The target is coproporphyrinogen III oxidase from Flavobacterium, possibly a single domain of it.

Target sequence: MKIRFSENELNFLKSTLFKEKINLDLTLIKEEMTNISDDFADEIRDWALEKQQVVGFDENYELTKEGKILENIIDKLCN

Starting antibody Fv, with the heavy chain (HC) and light chain (LC) each numbered sequentially: VH: QVQLKESGPGLVAPSQSLSITCTVSGFSLEYAGIHWVRQPPGKGLEWLGVIRHDGSTYYNSALMSRLSINRDNSKSQVFLKLNSLQTDDTAIYYCARVEKVRSRLTVYWGQGTLVTVSA VL: DIQMTQSPASLSASVGETVTITCRASENINNHVAWYQHKQGKSPQLLVYNANKLAEGVPSRFSGSGSGTQFSLKINSLQPEDFGSYYCQHLNKKSSTFGGGTKLEIK

The two are predicted to dock like this:
């Protein structure tokens, strides 16, 4: 799988995923990623889906800045 | 694969306490809020309260003196307790989860459990 | 708590007619309104959220409108399966309020 993250998306992953998923090989996460296994991509996507439930929507279920970043990450990790 | 199921006592006497368990599957409670709603016979839906992903709770102000919501994340269970029961607490009790993904909102409901408060 | 005043309390209509149910919020809640159908013996079913967005699987003859304090649910070309009760809801992660409900009966 080949994936390209924006700078904002990569910074978000570094500030959140890297602190929460210490069992992943985080050296594989960089701006342009090639030869990523489907299982590795799925694990990040599943984390992002759960994270979006916590920070992705405000009290009124409106999309936050973090929610938009997470949406883009999720979309890039699907197919 | 998201499922919620209520389990309650069926029949309870007045002045006693009601305990209902909502057992969930297909998601983790640490990422989800669980709402409680009831419907008395012949009446409308009434929101009771919510326990949020971080364990914080909020209640309908009319019931908050008698109501508590707790959870056990390791058991995937949320608990509703209502004290000092009266006959007008007779209702079908539901637990529900609101989920939003890619701006699509979905509400998952349990099947409901009837609780009758009667002498 | 926010109050949701729903009208009418009951409504009779024939198959093929168009009906409108209204809901007024006690204060501005922007578009944070959901609508539900609730049939006897079933769990409530989401129809509309964010005032005008149709839930997945809901027929396009259902539509929601409004903002601020005034909201409506419209059912075009009423079908036999549409009878039951309907509720508006102010929905928030910390609170919720249902309207009093509308019982829709088919003539």
């Amino acid at each position: 799988m080949k994936i390209r993250f924006s700078e904002n998306e990569l910074n978000f992953l570094k500030s959140t995923l890297f602190k929460e998923k210490i069992n992943l090989d985080l050296t594989l996460i960089k701006e342009e990623m090639t030869n990523i296994s489907d299982d590795f991509a799925d694990e990040i996507r599943d984390w992002a889906l759960e994270k979006q439930q916590v920070v992705g929507f405000d009290e009124n279920y409106e999309l936050t800045k973090e929610g938009k970043i997470l949406e883009n990450i999720i979309d890039k990790l699907c197919n | 694969q998201v499922q919620l199921k209520e389990s309650g006592p069926g029949l309870v006497a007045p002045s006693q306490s009601l305990s209902i368990t909502c057992t969930v599957s297909g998601f983790s409670l640490e990422y989800a809020g669980i709402h409680w709603v009831r419907q008395p016979p012949g009446k409308g839906l009434e929101w009771l309260g919510v326990i949020r992903h971080d364990g914080s709770t909020y209640y309908n102000s009319a019931l908050m003196s008698r109501l508590s919501i707790n959870r056990d994340n390791s058991k995937s269970q949320v608990f509703l307790k209502l004290n000092s029961l009266q006959t007008d607490d007779t209702a079908i009790y539901y637990c529900a989860r609101v989920e939003k993904v890619r701006s699509r909102l979905t509400v998952y409901w349990g099947q409901g459990t009837l609780v009758t408060v009667s002498a | 708590d926010i109050q949701m005043t729903q009208s009418p309390a009951s409504l009779s209509a024939s198959v093929g007619e168009t009906v409108t149910i209204t809901c007024r919020a006690s204060e501005n809640i922007n578009n944070h309104v959901a609508w539900y159908q609730h049939k006897q013996g079933k769990s409530p079913q989401l129809l509309v959220y964010n005032a005008n967005k149709l839930a997945e699987g809901v027929p396009s003859r259902f539509s929601g409108s409004g903002s601020g304090t005034q909201f409506s649910l419209k059912i075009n070309s009423l079908q036999p399966e549409d009878f039951g009760s309907y509720y508006c809801q102010h929905l928030n992660k910390k609170s919720s309020t249902f309207g009093g409900g509308t019982k829709l009966e088919i003539k």

All structures and binding outcomes here are computed predictions, and none is backed by experiment.

Round 1 replaces HC tyrosine 31 with proline, HC arginine 102 with lysine and LC leucine 91 with isoleucine. The predicted effect is negative, so the starting design remains the reference. There, HC Tyr31 in CDR-H1 rests on target Glu50 and Val54, HC Arg102 in CDR-H3 forms a salt bridge with target Asp75, and LC Leu91 in CDR-L3 lies against target Tyr61. The variant has no reliable placement, and the three replacements cannot be separated.

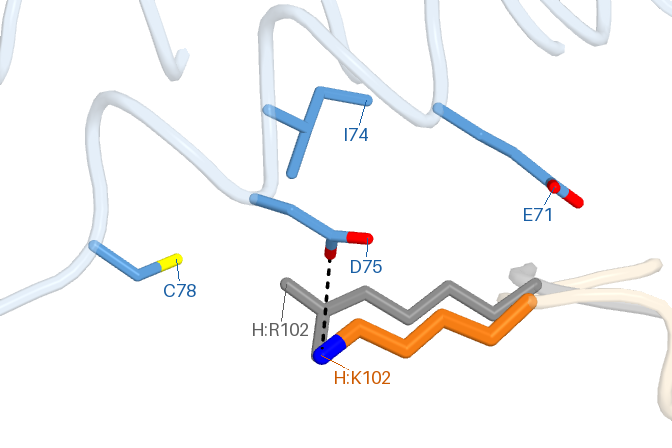
HC arginine 102 to lysine near target Glu71, Ile74, Asp75 and Cys78, with the old side chain gray, the new one orange and the target blue. These views use one predicted model apiece and draw its polar contacts as dashes; the text counts only contacts that most of the models share.

Round 2 changes LC asparagine 92 to tyrosine, which underperforms badly in silico. In CDR-L3, the asparagine hydrogen-bonds to target Asn60 and the backbone of target Glu59. With tyrosine, the complex cannot be modelled with confidence. A bulky ring probably cannot reproduce the short amide's bonds so close to this target loop.

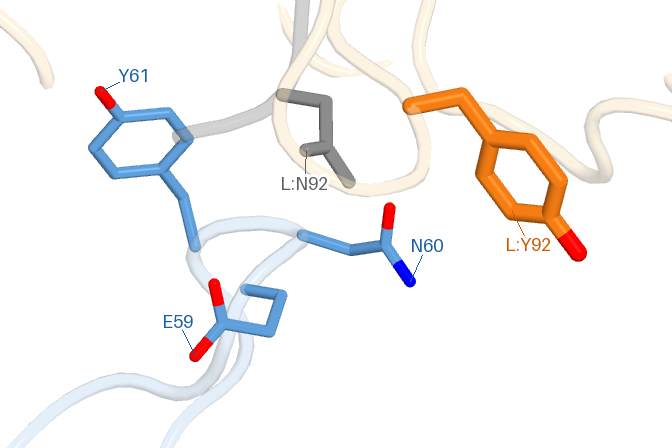
LC asparagine 92 to tyrosine, laid onto the earlier pose beside target Glu59, Asn60 and Tyr61.

Round 3 combines HC tyrosine 31 to lysine with HC valine 98 to phenylalanine. The predicted effect is strongly negative, and no dependable pose emerges. Lysine removes the ring that covers target Glu50 and Val54, while phenylalanine may crowd target Tyr61, which the small CDR-H3 valine normally touches. Either could be responsible.

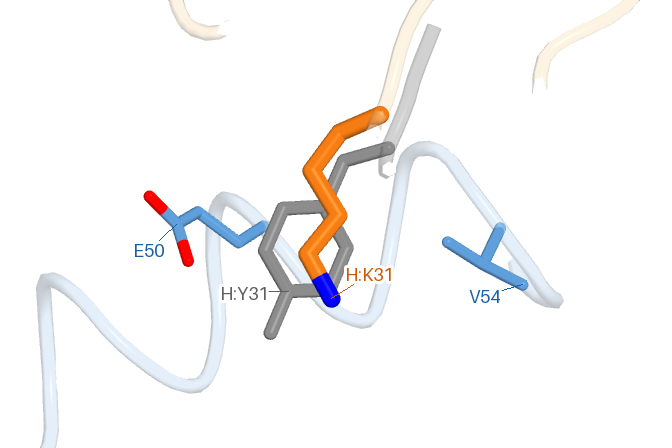
HC tyrosine 31 to lysine beside target Glu50 and Val54.

Round 4 takes HC valine 101 to threonine, with a neutral predicted effect. The CDR-H3 valine only grazes target Leu49, Gln52 and Gln53, and threonine only grazes target Phe57. HC Arg102 gains packing and a salt bridge with target Glu71, but hydrogen bonds disappear from HC Lys100 to the target Tyr61 backbone and from LC His32 to target Asn60. These shifts may cancel, and valine stays.

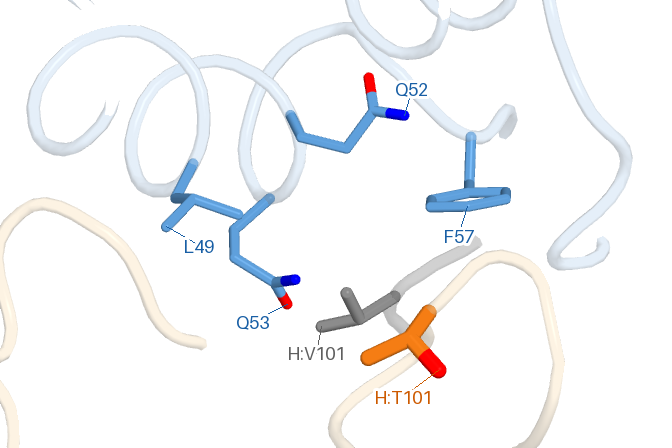
HC valine 101 to threonine near target Leu49, Gln52, Gln53 and Phe57.

In round 5, HC valine 98 becomes leucine and LC asparagine 92 becomes tyrosine. The pair falls far short of the reference in silico. Without a trustworthy pose, neither the packing on target Tyr61 nor the bonds to target Glu59 and Asn60 can be followed. The tyrosine has a similar effect alone, so little is learned about the leucine.

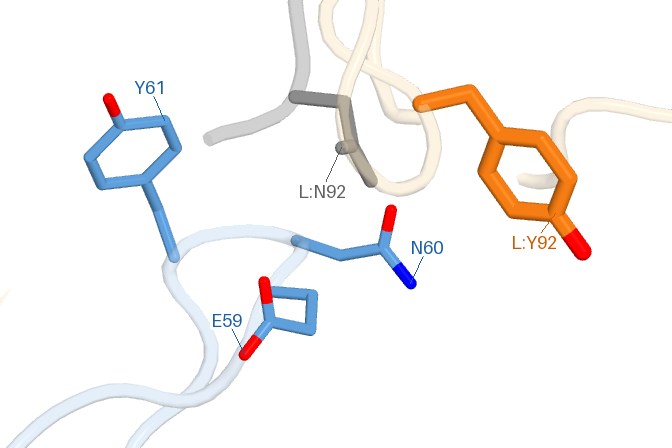
LC asparagine 92 to tyrosine, superimposed on the earlier pose with target Glu59, Asn60 and Tyr61.

Round 6 changes LC histidine 32 to tyrosine. It outperforms in silico and becomes the reference. The CDR-L1 histidine packs against target Asn60 and hydrogen-bonds to both it and target Glu62. Tyrosine gives up the Asn60 bond, keeps the Glu62 bond and packs against both residues. Its larger ring probably covers this loop better while still offering a donor to the carboxylate. HC Arg102 also gains a salt bridge with target Glu71.

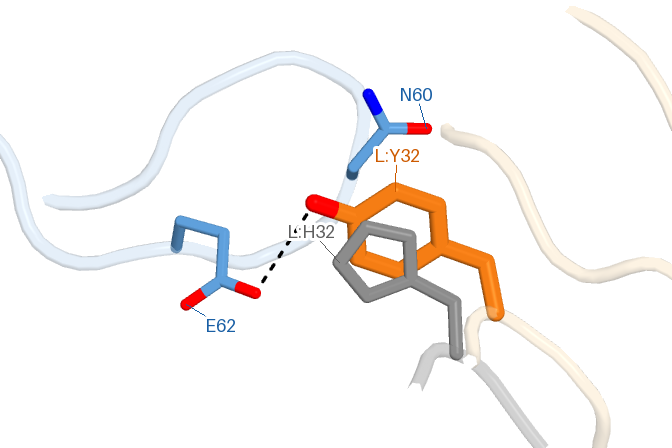
LC histidine 32 to tyrosine beside target Asn60 and Glu62.

Round 7 pairs HC serine 28 to asparagine with LC asparagine 31 to lysine. The predicted effect is positive, and both enter the reference. HC position 28 in CDR-H1 hardly reaches target Glu50 with either residue. In CDR-L1, lysine turns a faint contact with target Glu62 into a salt bridge, a plausible source of the gain, although it is not tested alone. Elsewhere, HC Arg97 gains a hydrogen bond to target Gln53, and LC Leu91 leaves target Tyr61.

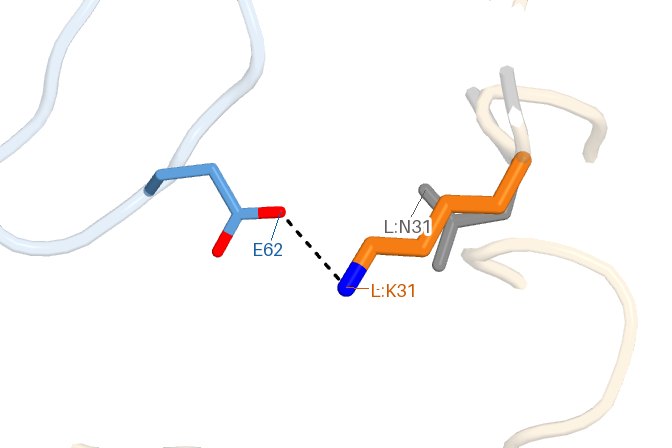
LC asparagine 31 to lysine beside target Glu62.

Round 8 tries HC lysine 100 to isoleucine and LC lysine 93 to aspartate, and the variant underperforms in silico. In CDR-H3, isoleucine still packs on target Phe57 and Tyr61 but loses the hydrogen bond to the Tyr61 backbone. In CDR-L3, aspartate keeps the main-chain bond with target Glu59 but loses the bond to the Phe57 backbone and the packing on Asp58. It also brings negative charge to an acidic loop. New contacts with target Tyr61 from HC His35 and LC Leu91 apparently do not compensate.

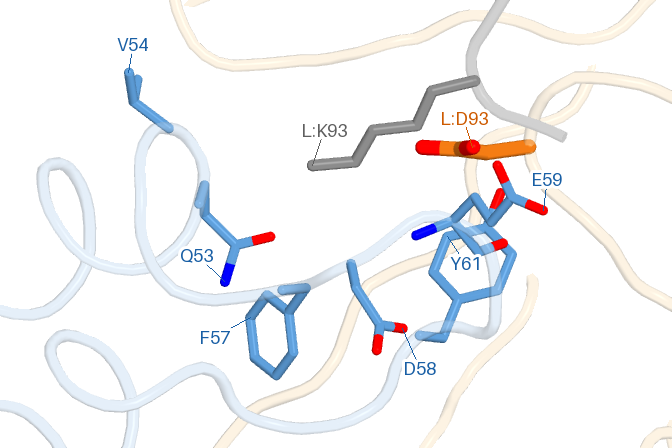
LC lysine 93 to aspartate among target Gln53, Val54, Phe57, Asp58, Glu59 and Tyr61.

For round 9, HC asparagine 28 to valine accompanies HC leucine 105 to isoleucine. The predicted effect is negative. Position 28 still only brushes target Glu50, and position 105 in CDR-H3 still meets target Tyr61. HC Arg97 loses its bond to target Gln53, but the replaced residues' own contacts do not explain the result.

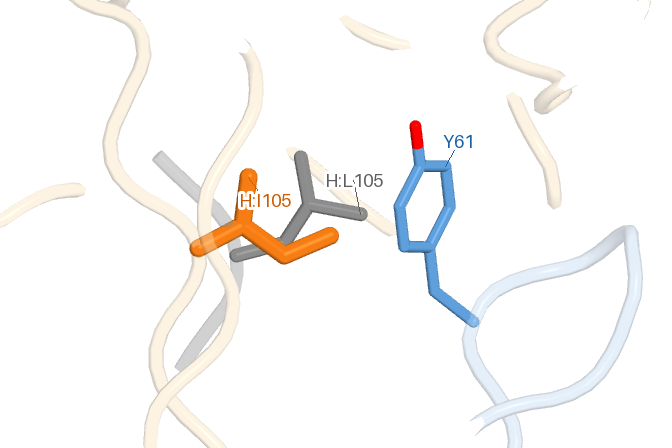
HC leucine 105 to isoleucine beside target Tyr61.

Round 10 introduces HC lysine 100 to valine, HC leucine 105 to tryptophan and LC lysine 94 to arginine. Together they underperform in silico. The CDR-L3 arginine turns a slight touch on target Glu59 into packing and a salt bridge, tryptophan stays against target Tyr61, and HC His35 gains a bond to that tyrosine. Valine keeps the packing on target Phe57 and Tyr61 and bonds to target Gln53 through its main chain, but has no side-chain donor for the Tyr61 backbone. That loss or the tryptophan's bulk may outweigh the gains.

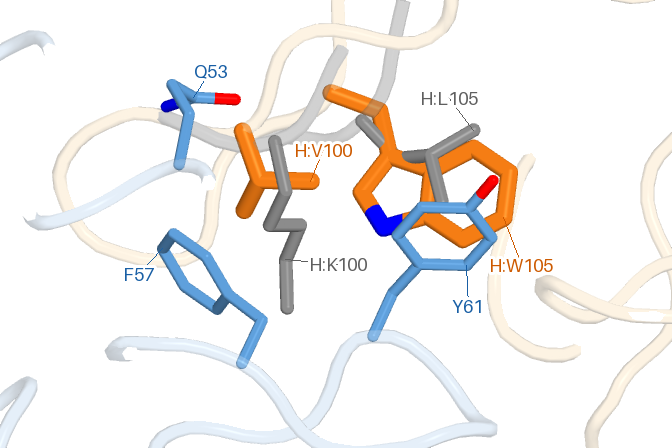
HC lysine 100 to valine and HC leucine 105 to tryptophan with target Gln53, Phe57 and Tyr61.

Round 11 changes HC arginine 52 to phenylalanine and HC lysine 100 to arginine, with a negative predicted effect. Position 52 in CDR-H2 has no stable contact before or after, although its arginine pairs with target Glu59 in the starting design. HC Arg100 keeps the bond to the target Tyr61 backbone and adds a main-chain bond to target Gln53, yet stops packing on Tyr61. LC Leu91 regains that tyrosine, and HC Arg97 loses target Gln53. Lysine may fit position 100 best, but every replacement there comes with other changes.

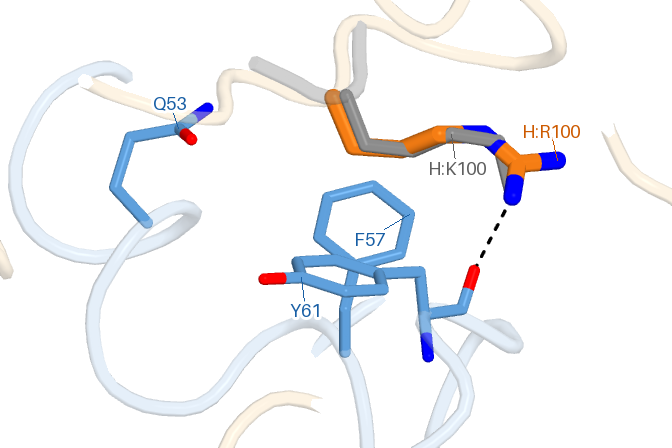
HC lysine 100 to arginine with target Gln53, Phe57 and Tyr61.

Round 12 tests LC lysine 93 to tyrosine alone, and it underperforms in silico. Tyrosine preserves the packing on target Asp58, Glu59 and Tyr61 and the main-chain bond with Glu59. Like aspartate, it loses the bond to the target Phe57 backbone and the positive charge, suggesting that these matter. Other residues gain contacts with target Tyr61 and Glu59, while HC Arg97 loses target Gln53 and HC Arg102 stops packing on target Glu71.

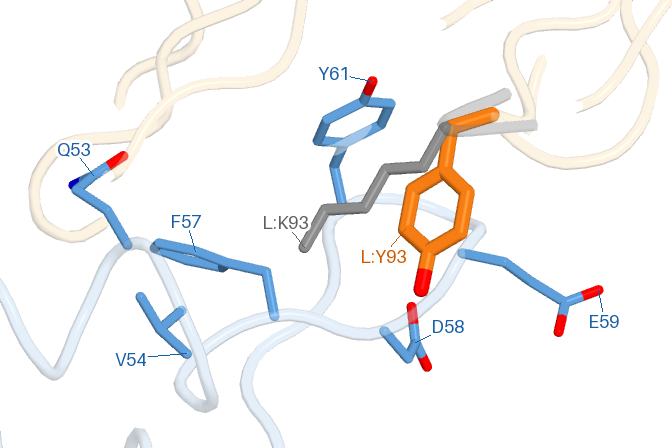
LC lysine 93 to tyrosine among target Gln53, Val54, Phe57, Asp58, Glu59 and Tyr61.

Round 13 shortens LC isoleucine 29 to valine, and the design performs about the same in silico. Neither residue makes a lasting target contact from this CDR-L1 position, which fits the neutral result. The reference keeps isoleucine.

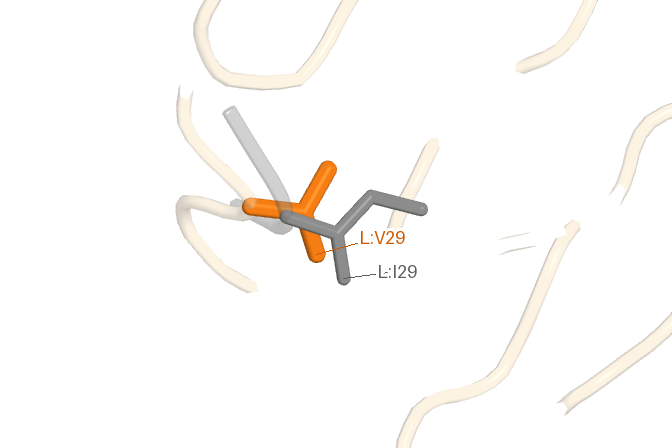
LC isoleucine 29 to valine, with no target residue close enough to draw.

Round 14 combines HC tyrosine 31 to leucine with HC glutamate 99 to proline. The predicted effect is sharply negative, leaving no credible placement. The glutamate only skims target Gln53, but proline could distort CDR-H3. Leucine removes the aromatic cover from target Glu50 and Val54. Every variant lacking HC Tyr31 loses its pose, which implicates the ring without isolating it.

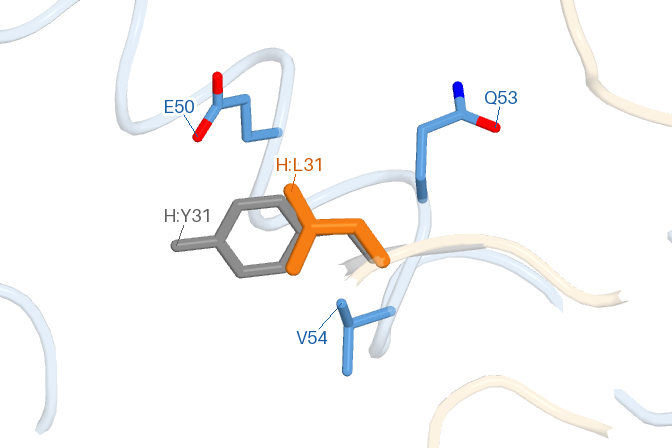
HC tyrosine 31 to leucine near target Glu50, Gln53 and Val54.

Round 15 changes HC glutamate 99 to arginine, HC serine 103 to aspartate and HC arginine 104 to isoleucine. This CDR-H3 set outperforms in silico and becomes the reference. Arg99 now packs against target Gln53, while positions 103 and 104 still make no persistent contact. HC Arg97 trades its Gln53 bond for a salt bridge with target Glu50, and HC Tyr31 gains a hydrogen bond to target Glu20 and packing on target Lys51. Reversing the charge at position 99 may suit the acidic surroundings, but the credit belongs to the whole set.

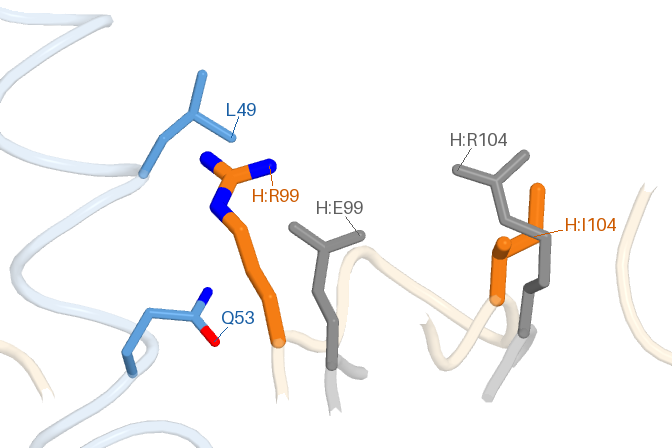
HC glutamate 99 to arginine and HC arginine 104 to isoleucine, with target Leu49 and Gln53.

Round 16 takes HC arginine 102 to leucine, and the predicted effect is negative. Leucine still lies against target Glu71 but cannot form the salt bridges with Glu71 and Asp75, and HC Tyr31 loses its bond to target Glu20. Nonpolar packing seems a poor substitute for charge pairing on this helical patch.

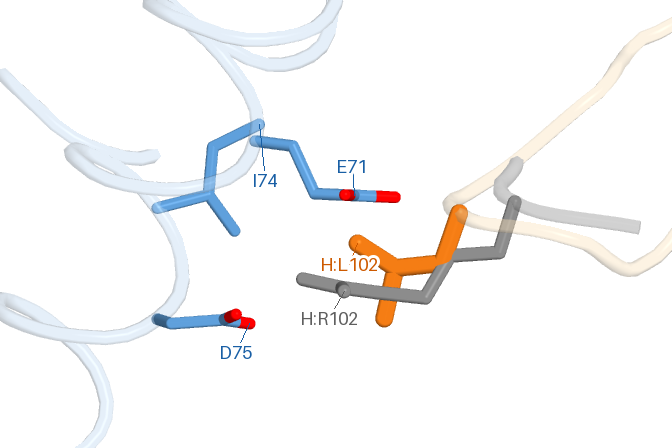
HC arginine 102 to leucine near target Glu71, Ile74 and Asp75.

The best design is the reference from round 15, carrying HC Asn28, Arg99, Asp103 and Ile104 with LC Lys31 and Tyr32. It far outperforms the start in silico, and its predicted interface is moderately confident.

Final sequence: VH: QVQLKESGPGLVAPSQSLSITCTVSGFNLEYAGIHWVRQPPGKGLEWLGVIRHDGSTYYNSALMSRLSINRDNSKSQVFLKLNSLQTDDTAIYYCARVRKVRDILTVYWGQGTLVTVSA VL: DIQMTQSPASLSASVGETVTITCRASENINKYVAWYQHKQGKSPQLLVYNANKLAEGVPSRFSGSGSGTQFSLKINSLQPEDFGSYYCQHLNKKSSTFGGGTKLEIK

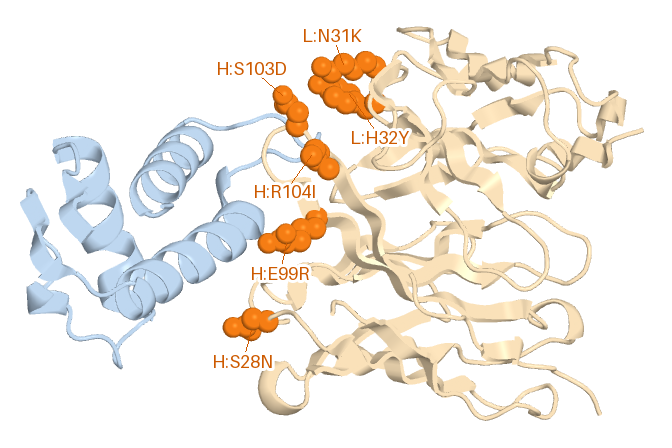
The final complex, with the target pale blue, the binder pale orange and side chains that differ from the start as orange spheres.

The predictions favor a binder that grips the target loop from Phe57 to Glu62 and meets the surrounding acids with positive charge. On the loop, they favor a small amide at LC 92 and lysines at LC 93 and HC 100 to bond with the backbone, with HC Val98 and Leu105 against target Tyr61. Target Glu62 suits tyrosine at LC 32 and probably lysine at LC 31, while target Glu59 pairs with HC Arg52 and LC Lys94.

On the helices, the favored design sets HC Tyr31 and His53 against target Val54, HC Arg97 against target Glu50, HC Arg99 against target Gln53, and HC Arg102 against target Glu71 and Asp75. The clearest predicted penalties come from tyrosine at LC 92 or LC 93 and from leucine at HC 102. Replacing HC Tyr31, Val98, Lys100 or Leu105 also looks unfavorable, though only combined replacements support that.